The target is the bacterial 8-oxo-dGTP pyrophosphatase MutT, of the NUDIX family.

Target sequence: MAKDPTRTEQAERRQVAALPWRHGAGGVEILLVTSRETRRWVTPKGGRMSGKTDAEAAAQEALEEAGIEGVVSDKPIGTFRYLKVLKRRASRWCVVSLYGLEVTAEHGDWQERDERERVWVSREEAASRVDEPDLKALIASFDP

Starting minibinder: EDYEETEEEAEVQLELHAMATPGQQRAAIKHVRRFVRYYRRQGDREGYEYSKKLLRRAQRVVREQKRRAAQ

The two are predicted to dock like this:
């Protein structure tokens, strides 16, 4: 019998994400964006980047997807998992390392402006709007 | 009598079961339902049929996990 190929060949896809935050009048606020295909609320996220640390890649995704810059943490807040639905038959789980990013600048025009909405909300509202339970927990307990 | 499931379909079902908590699997079902609606709106029949099939399997995994948890 062949060995179980799903356990051997199921290297989880690694992604990186930024959790953009700021001090607001009512406490910590979080920036979310909509996903391109299904328009669900997510953190800016994408693949790891050659030549960058994972923190740097997360900051780059925040710039491209949400039009923001800031100070990204060196270490992740934690990880979350989601099922990446692919058009072909091979959907797979992704493990996403989440990095806090204190926003210092917001651009009025950015690479994906026409494809995504962005919104500042309270920490509690952000946890409510995202789908993944582990991401909800990371956001809810986030204390910069 | 024997189910003629493709090897790829069996691997997707195993991934849903082996690598996720029930909560993560319910979130995955929500994602898949969003893609069913997306592909339908786009007129992408291949994507629509694929995502419906994935949805049925993901729902089956969740039901089986609930049954096992209830003993």
């Amino acid at each position: 019998m062949a060995k179980d190929p799903t356990r051997t060949e199921q290297a989880e896809r690694r992604q990186v994400a930024a959790l953009p935050w700021r001090h607001g009048a009512g406490g910590v606020e979080i920036l979310l964006v909509t996903s391109r295909e299904t328009r669900r609320w997510v953190t800016p996220k994408g693949g790891r980047m050659s030549g960058k640390t994972d923190a740097e890649a997360a900051a780059q995704e925040a710039l491209e997807e949400a039009g923001i810059e800031g100070v990204v943490s060196d270490k992740p807040i934690g990880t979350f998992r989601y099922l990446k639905v692919l058009k072909r038959r091979a959907s797979r789980w992704c493990v996403v390392s989440l990095y806090g990013l204190e926003v210092t600048a917001e651009h009025g025009d950015w690479q994906e402006r026409d494809e995504r909405e962005r919104v500042w909300v309270s920490r509690e509202e952000a946890a409510s709007r995202v789908d993944e339970p582990d991401l909800k927990a990371l956001i809810a307990s986030f204390d910069p | 009598e024997d189910y003629e499931e493709t090897e790829e379909e069996a691997e997707v079902q195993l991934e849903l079961h082996a690598m996720a908590t029930p909560g993560q699997q319910r979130a995955a079902i929500k994602h898949v339902r969003r893609f069913v609606r997306y592909y339908r709106r786009q007129g992408d029949r291949e994507g629509y049929e694929y995502s419906k099939k994935l949805l049925r399997r993901a729902q089956r995994v969740v039901r089986e996990q609930k049954r096992r948890a209830a003993q």

Nothing here is measured in a lab: the structures are predicted, and each effect is judged from the modelled interface.

## Leu16 and Phe35

Q: What happens with lysine in place of the binder's Leu16 and glutamate in place of Phe35? Leu16 rests on the target's Leu83 and Trp93, and Phe35 on its Glu37, Thr38 and Val85.

A: The variant scores far below the starting design, and no reliable pose emerges. Both edits put charge against partly nonpolar surfaces, so either could be responsible.

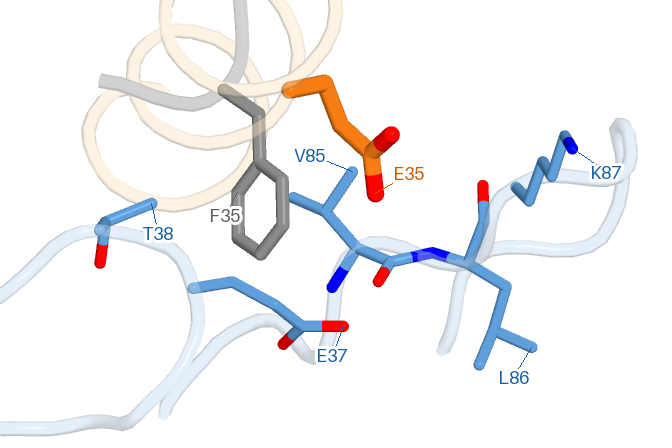
Glutamate in place of Phe35, overlaid on the earlier pose, with the old side chain gray, the new one orange and the target's Glu37, Thr38 and Val85 blue. These views use one predicted model apiece and draw its polar contacts as dashes; the text goes by what most predictions agree on, which may be fewer bonds.

## Ala20 and Tyr50

Q: How about glycine in place of Ala20 and tryptophan in place of Tyr50? Ala20 touches the target's Trp93, while Tyr50 lies on its Leu86 and hydrogen-bonds to Ser91 and the Arg89 backbone.

A: Computed binding drops sharply, leaving the pose uncertain. Glycine has no side chain to pack, and tryptophan lacks tyrosine's hydroxyl; both losses may matter.

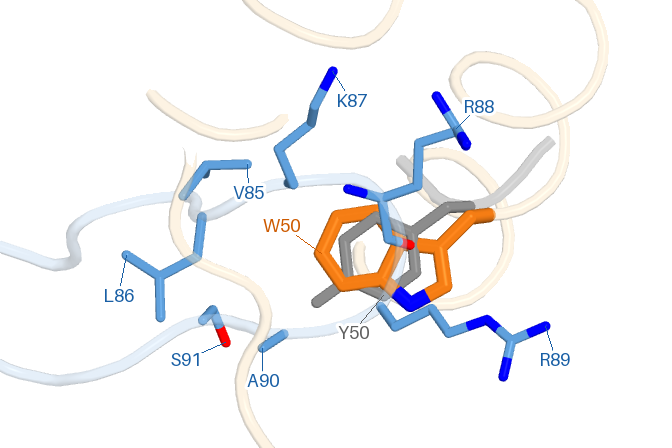
Tryptophan in place of Tyr50, near the target's Leu86, Arg89 and Ser91.

## Tyr39 and Tyr50

Q: And phenylalanine in place of Tyr39, which contacts the target's Lys87, with lysine in place of the hydrogen-bonding Tyr50?

A: This pair is predicted to be very damaging, with no dependable pose. Lysine may be unwelcome beside a positively charged stretch of the target.

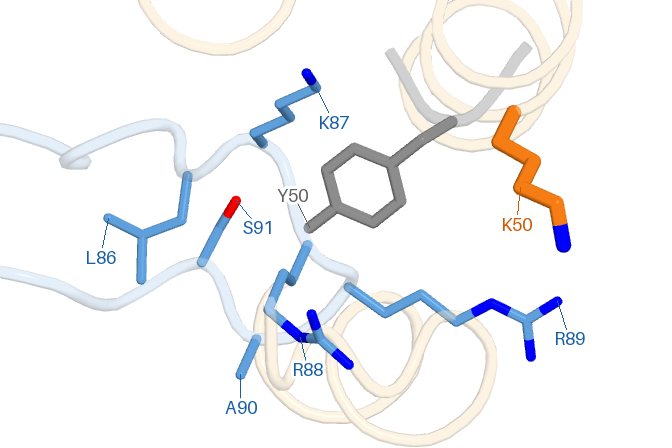
Lysine in place of Tyr50, overlaid on the earlier pose beside the target's Lys87, Arg88 and Arg89.

## Glu15, Gln24 and Tyr39

Q: What about phenylalanine in place of Glu15, asparagine in place of Gln24 and glutamine in place of Tyr39? Glu15's backbone hydrogen-bonds to the target's Trp93, Gln24 contacts its Trp93 and Asp134, and Tyr39 its Lys87.

A: The modelled interface deteriorates severely. Without a trustworthy pose, contacts cannot explain why.

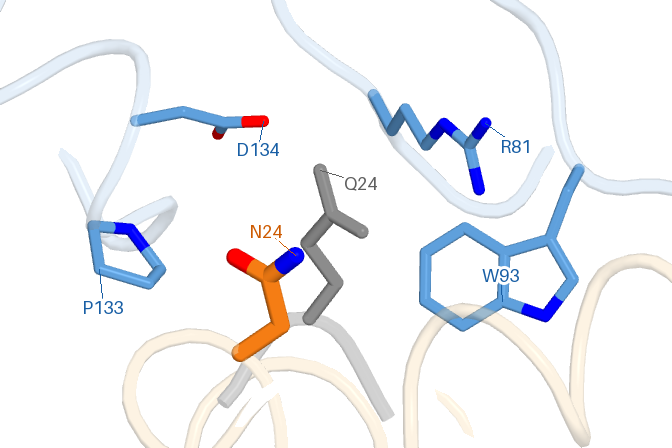
Asparagine in place of Gln24, near the target's Trp93 and Asp134.

## Thr6, Leu16 and Ala27

Q: What follows from tyrosine in place of Thr6, asparagine in place of Leu16 and leucine in place of Ala27? Thr6 has no lasting contact, Leu16 covers the target's Leu83 and Trp93, and Ala27 grazes its Asp131, Glu132 and Pro133.

A: Computed binding goes down. In a shifted pose, Tyr6 meets the target's Leu86 and Ala90, and Leu27 its Asp131 and Glu132, but Asn16 disengages. Losing leucine's nonpolar packing at 16 may outweigh the gains.

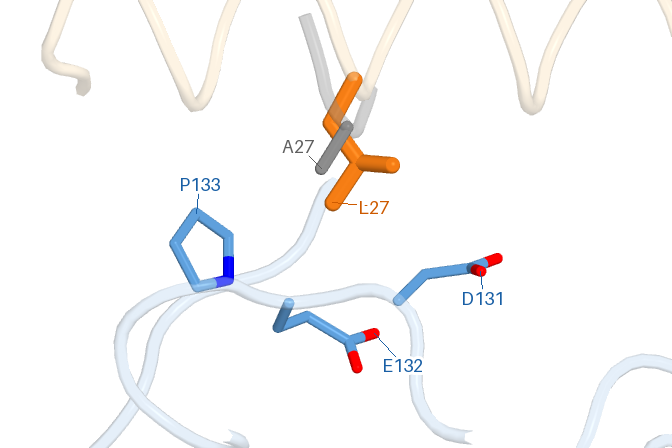
Leucine in place of Ala27, beside the target's Asp131, Glu132 and Pro133.

## Met19 and Ala27

Q: What about glutamine in place of Met19 and valine in place of Ala27? Met19 only brushes the target's Arg81 and Trp93, and Ala27 its Asp131 to Pro133.

A: The modelled interface improves greatly, and this variant becomes the incumbent, carrying both edits forward. Val27 settles against the target's Asp131 and Glu132, while Gln19 skims its Thr8. The pose shifts, bringing the binder's Glu5, Glu9 and Val12 onto the target's Ala90, Arg92 and Thr8, respectively. Leucine at 27 touches the same residues as valine, so the broader interface may be the better explanation.

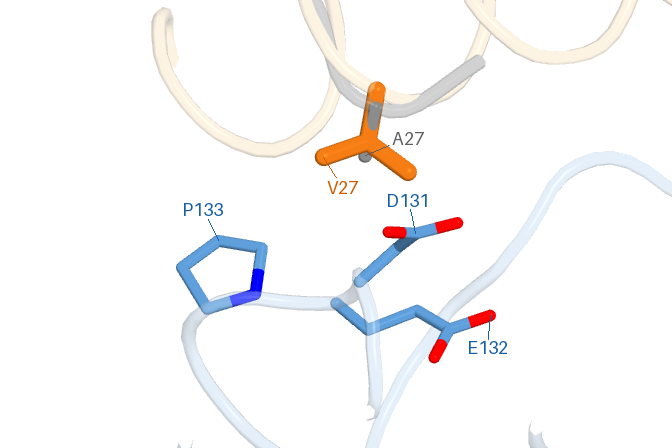
Valine in place of Ala27, beside the target's Asp131, Glu132 and Pro133.

## Glu15 and Gln24

Q: How does the incumbent take asparagine in place of Glu15 and leucine in place of Gln24? Glu15 now forms a salt bridge with the target's Arg7, and Gln24 touches its Trp93 and hydrogen-bonds to Asp134.

A: The variant scores far below the incumbent. Leu24 lies against the target's Arg81 and Trp93, but Asn15 holds nothing and nearby first-helix contacts vanish. The salt bridge may help anchor that helix.

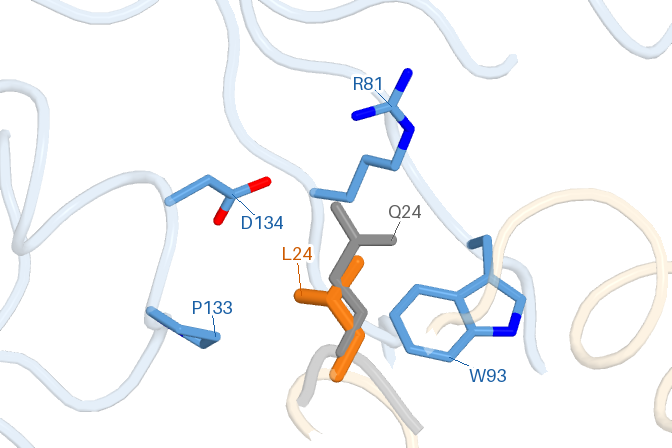
Leucine in place of Gln24, near the target's Arg81, Trp93 and Asp134.

## Glu4 and Tyr50

Q: What about aspartate in place of Glu4 and histidine in place of Tyr50? Glu4 pairs with the target's Arg89; Tyr50 rests on its Arg89 and Ala90 and hydrogen-bonds to Ser91.

A: The edits are predicted to be damaging. Asp4 loses the salt bridge, and His50 trades the target's Ser91 for its Lys87 and the backbone of Leu86 and Arg89. Both shorter side chains may fall short of the old partners.

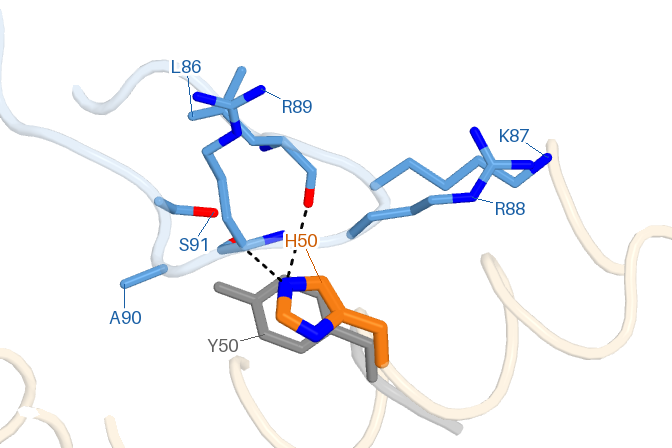
Histidine in place of Tyr50, along the target's Leu86 to Ser91.

## Glu15, Arg34 and Phe35

Q: What comes of glutamine in place of Glu15, lysine in place of Arg34 and tryptophan in place of Phe35? Glu15 pairs with the target's Arg7, Arg34 contacts its Thr38 and Asp131, and Phe35 its Glu37, Thr38 and Val85.

A: Computed binding falls steeply, and the model cannot settle on a pose. Neutralizing position 15 or crowding position 35 could each contribute.

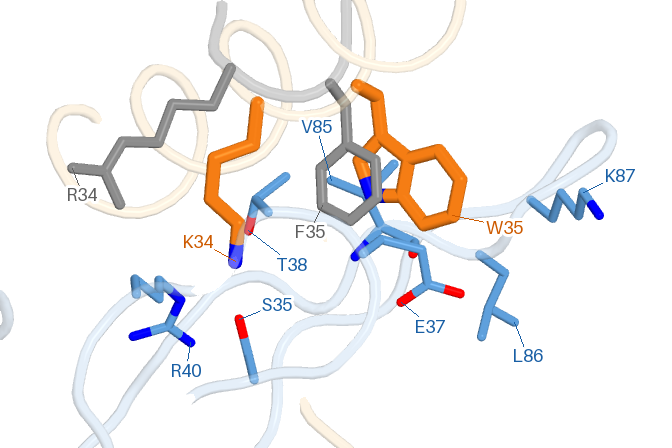
Tryptophan in place of Phe35 and lysine in place of Arg34, overlaid on the earlier pose near the target's Glu37, Thr38 and Val85.

## Glu1, His17 and Phe35

Q: And aspartate in place of Glu1, methionine in place of His17 and histidine in place of Phe35? Glu1 is free, His17 touches the target's Trp93, and Phe35 its Glu37, Thr38 and Val85.

A: This trio is predicted to be advantageous and becomes the incumbent. Asp1 stays free and Met17 keeps the target's Trp93. His35 retains the target's Thr38 and Val85 while hydrogen-bonding to its Glu37. A compact polar ring plausibly suits this mixed surface, though no edit is isolated.

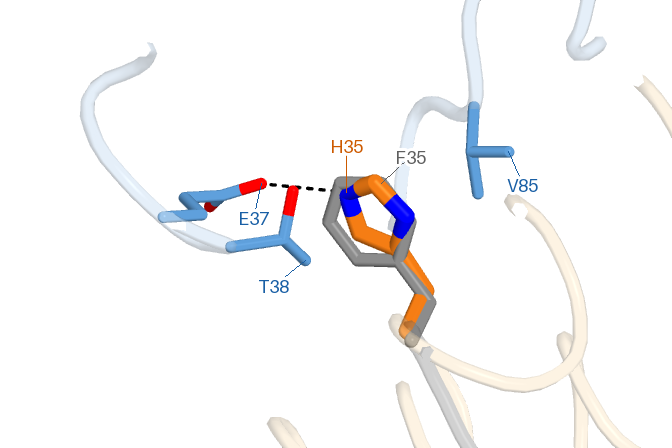
Histidine in place of Phe35, beside the target's Glu37, Thr38 and Val85.

## Ala28 and Glu46

Q: What about leucine in place of Ala28, which sits on the target's Leu83 and Trp93, and tyrosine in place of Glu46, which pairs with its Arg88?

A: The modelled interface deteriorates markedly. Tyr46 gives up the salt bridge. Leu28 keeps alanine's partners, but the binder's Gln13 and Gln24 lose the target's Trp93, perhaps pushed away by the added bulk.

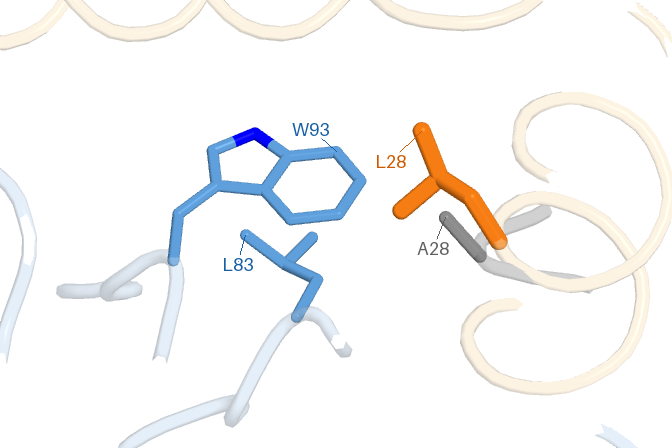
Leucine in place of Ala28, against the target's Leu83 and Trp93.

## Met17 and Ala28

Q: How about valine in place of Met17 and isoleucine in place of Ala28? Both old residues touch the target's Trp93, and Ala28 also its Leu83.

A: The result scores below the incumbent. Val17 scarcely reaches the target's Trp93. Ile28 keeps its partners, yet the same Gln13 and Gln24 contacts disappear from the binder, again suggesting crowding.

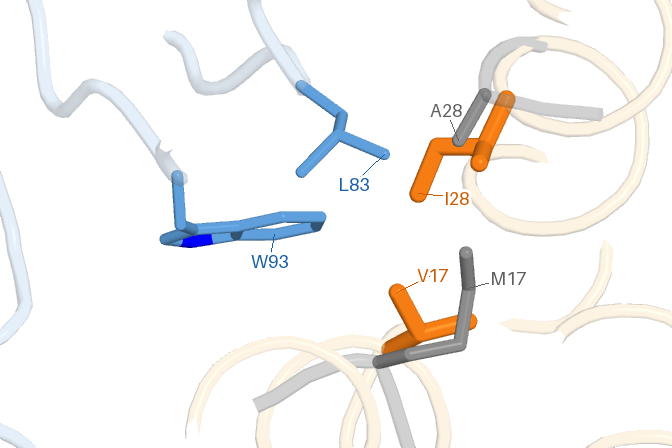
Isoleucine in place of Ala28 and valine in place of Met17, near the target's Leu83 and Trp93.

## Glu11 and Val12

Q: What happens with tyrosine in place of Glu11 and lysine in place of Val12? Glu11 grazes the target's Arg7, and Val12 leans on its Arg7, Thr8 and Ala11.

A: The pair is predicted to be tolerated, and the incumbent stays. Both new residues contribute little contact, but the binder's Glu9 and Leu16 pick up the target's Arg92 and Ala11, possibly compensating.

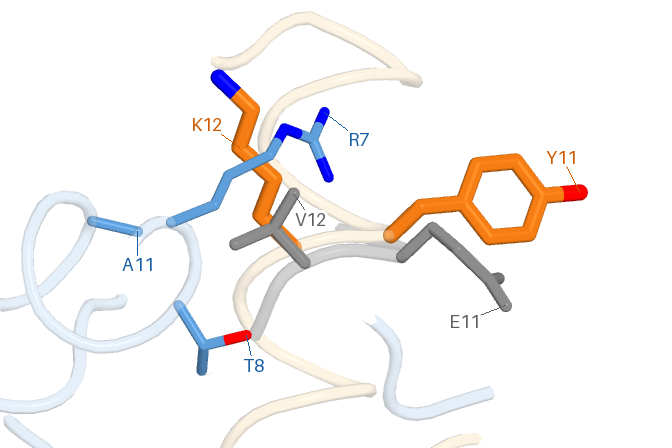
Lysine in place of Val12 and tyrosine in place of Glu11, near the target's Arg7, Thr8 and Ala11.

## Glu5 and Gln24

Q: And tyrosine in place of Glu5, which touches the target's Ala90, with leucine in place of Gln24, which contacts its Trp93 and hydrogen-bonds to Arg81 and Asp134?

A: Computed binding holds about level, so neither edit is kept. Tyr5 still touches the target's Ala90, and Leu24 packs against its Arg81 and Trp93. Gln24's hydrogen bonds appear replaceable, which casts suspicion on asparagine at 15 in the earlier Leu24 variant.

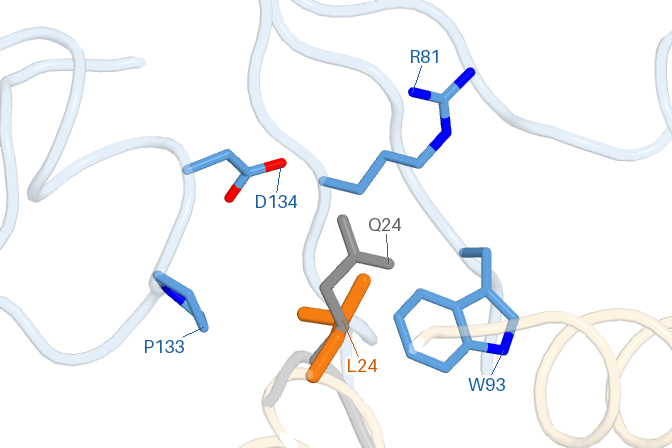
Leucine in place of Gln24, near the target's Arg81, Trp93 and Asp134.

## Val12 and Tyr39

Q: What about isoleucine in place of Val12, which meets the target's Arg7, Thr8 and Ala11, and phenylalanine in place of Tyr39, which meets its Lys87?

A: The variant scores about even with the incumbent, which stands. Ile12 keeps the target's Arg7 and Ala11, and Phe39 moves to its Val85. This suggests lysine at 50 was the main problem in the earlier Phe39 variant, although the background differs.

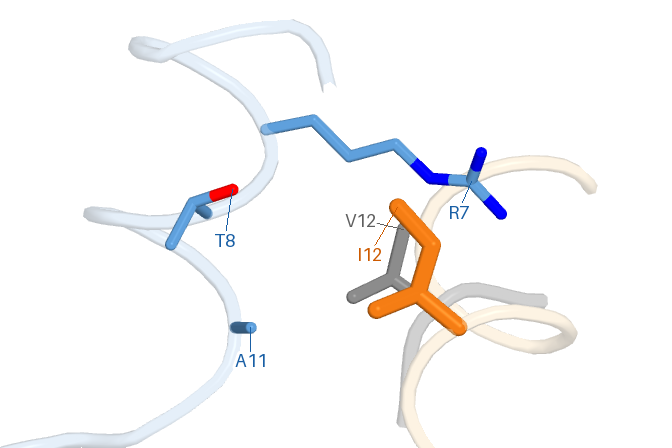
Isoleucine in place of Val12, beside the target's Arg7, Thr8 and Ala11.

## Glu15 and Ala28

Q: What follows from glutamine in place of Glu15, the partner of the target's Arg7, and tyrosine in place of Ala28, which sits on its Leu83 and Trp93?

A: The combination is predicted to be highly damaging. Gln15 disengages, and although Tyr28 keeps alanine's partners, the binder's Gln13 loses the target's Arg92 and Trp93. Lost charge and extra bulk are both plausible causes.

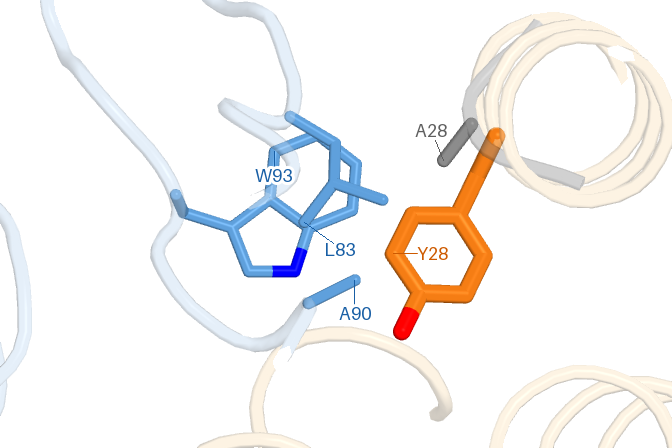
Tyrosine in place of Ala28, against the target's Leu83 and Trp93.

## Glu9 and Ala20

Q: How about lysine in place of Glu9, which brushes the target's Ala90, and methionine in place of Ala20, which touches its Trp93?

A: Computed binding goes up, making this the incumbent. Lys9 has no stable contact, while Met20 spans the target's Arg81 and Trp93, which the binder's Gln24 releases. The binder's Tyr3 also lands on the target's Leu86, Ala90 and Arg92. The added packing may explain the gain, though the edits are not separated.

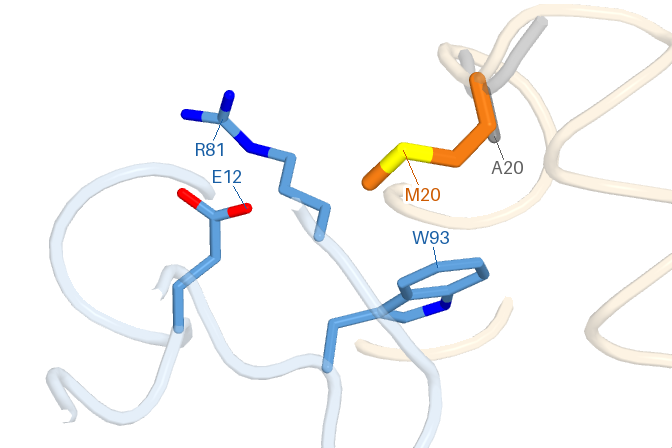
Methionine in place of Ala20, near the target's Glu12, Arg81 and Trp93.

## What the target wants

That last variant is the overall best, scoring far above the start with a confidently predicted interface. It carries Asp1, Lys9, Met17, Gln19, Met20, Val27 and His35.

Final sequence: DDYEETEEKAEVQLELMAQMTPGQQRVAIKHVRRHVRYYRRQGDREGYEYSKKLLRRAQRVVREQKRRAAQ

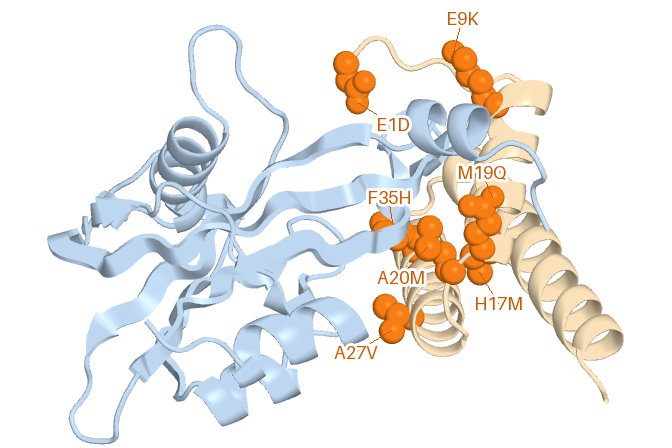
The final complex, with the target pale blue, the binder pale orange and side chains that differ from the start as orange spheres.

Because edits always come in groups, individual preferences are inferences. The predictions favor nonpolar packing around the target's Trp93, from the binder's Leu16, Met17 and Met20, with a small alanine at 28. They also favor glutamate at 15 for the target's Arg7, and tyrosine at 50 to hydrogen-bond with its Ser91.

Along the binder's second helix, the favored arrangement has Val27 against the target's Asp131 and Glu132, positively charged Lys30 and Arg34 pairing with its Asp131, and a compact histidine ring at 35 over its Thr38 and Val85. Binder positions 5, 11, 12, 24 and 39 accept some substitutions.

The predictions argue against enlarging the binder's Ala28, removing Glu15's charge, making Leu16 polar, replacing Tyr50, or putting glutamate or tryptophan at 35.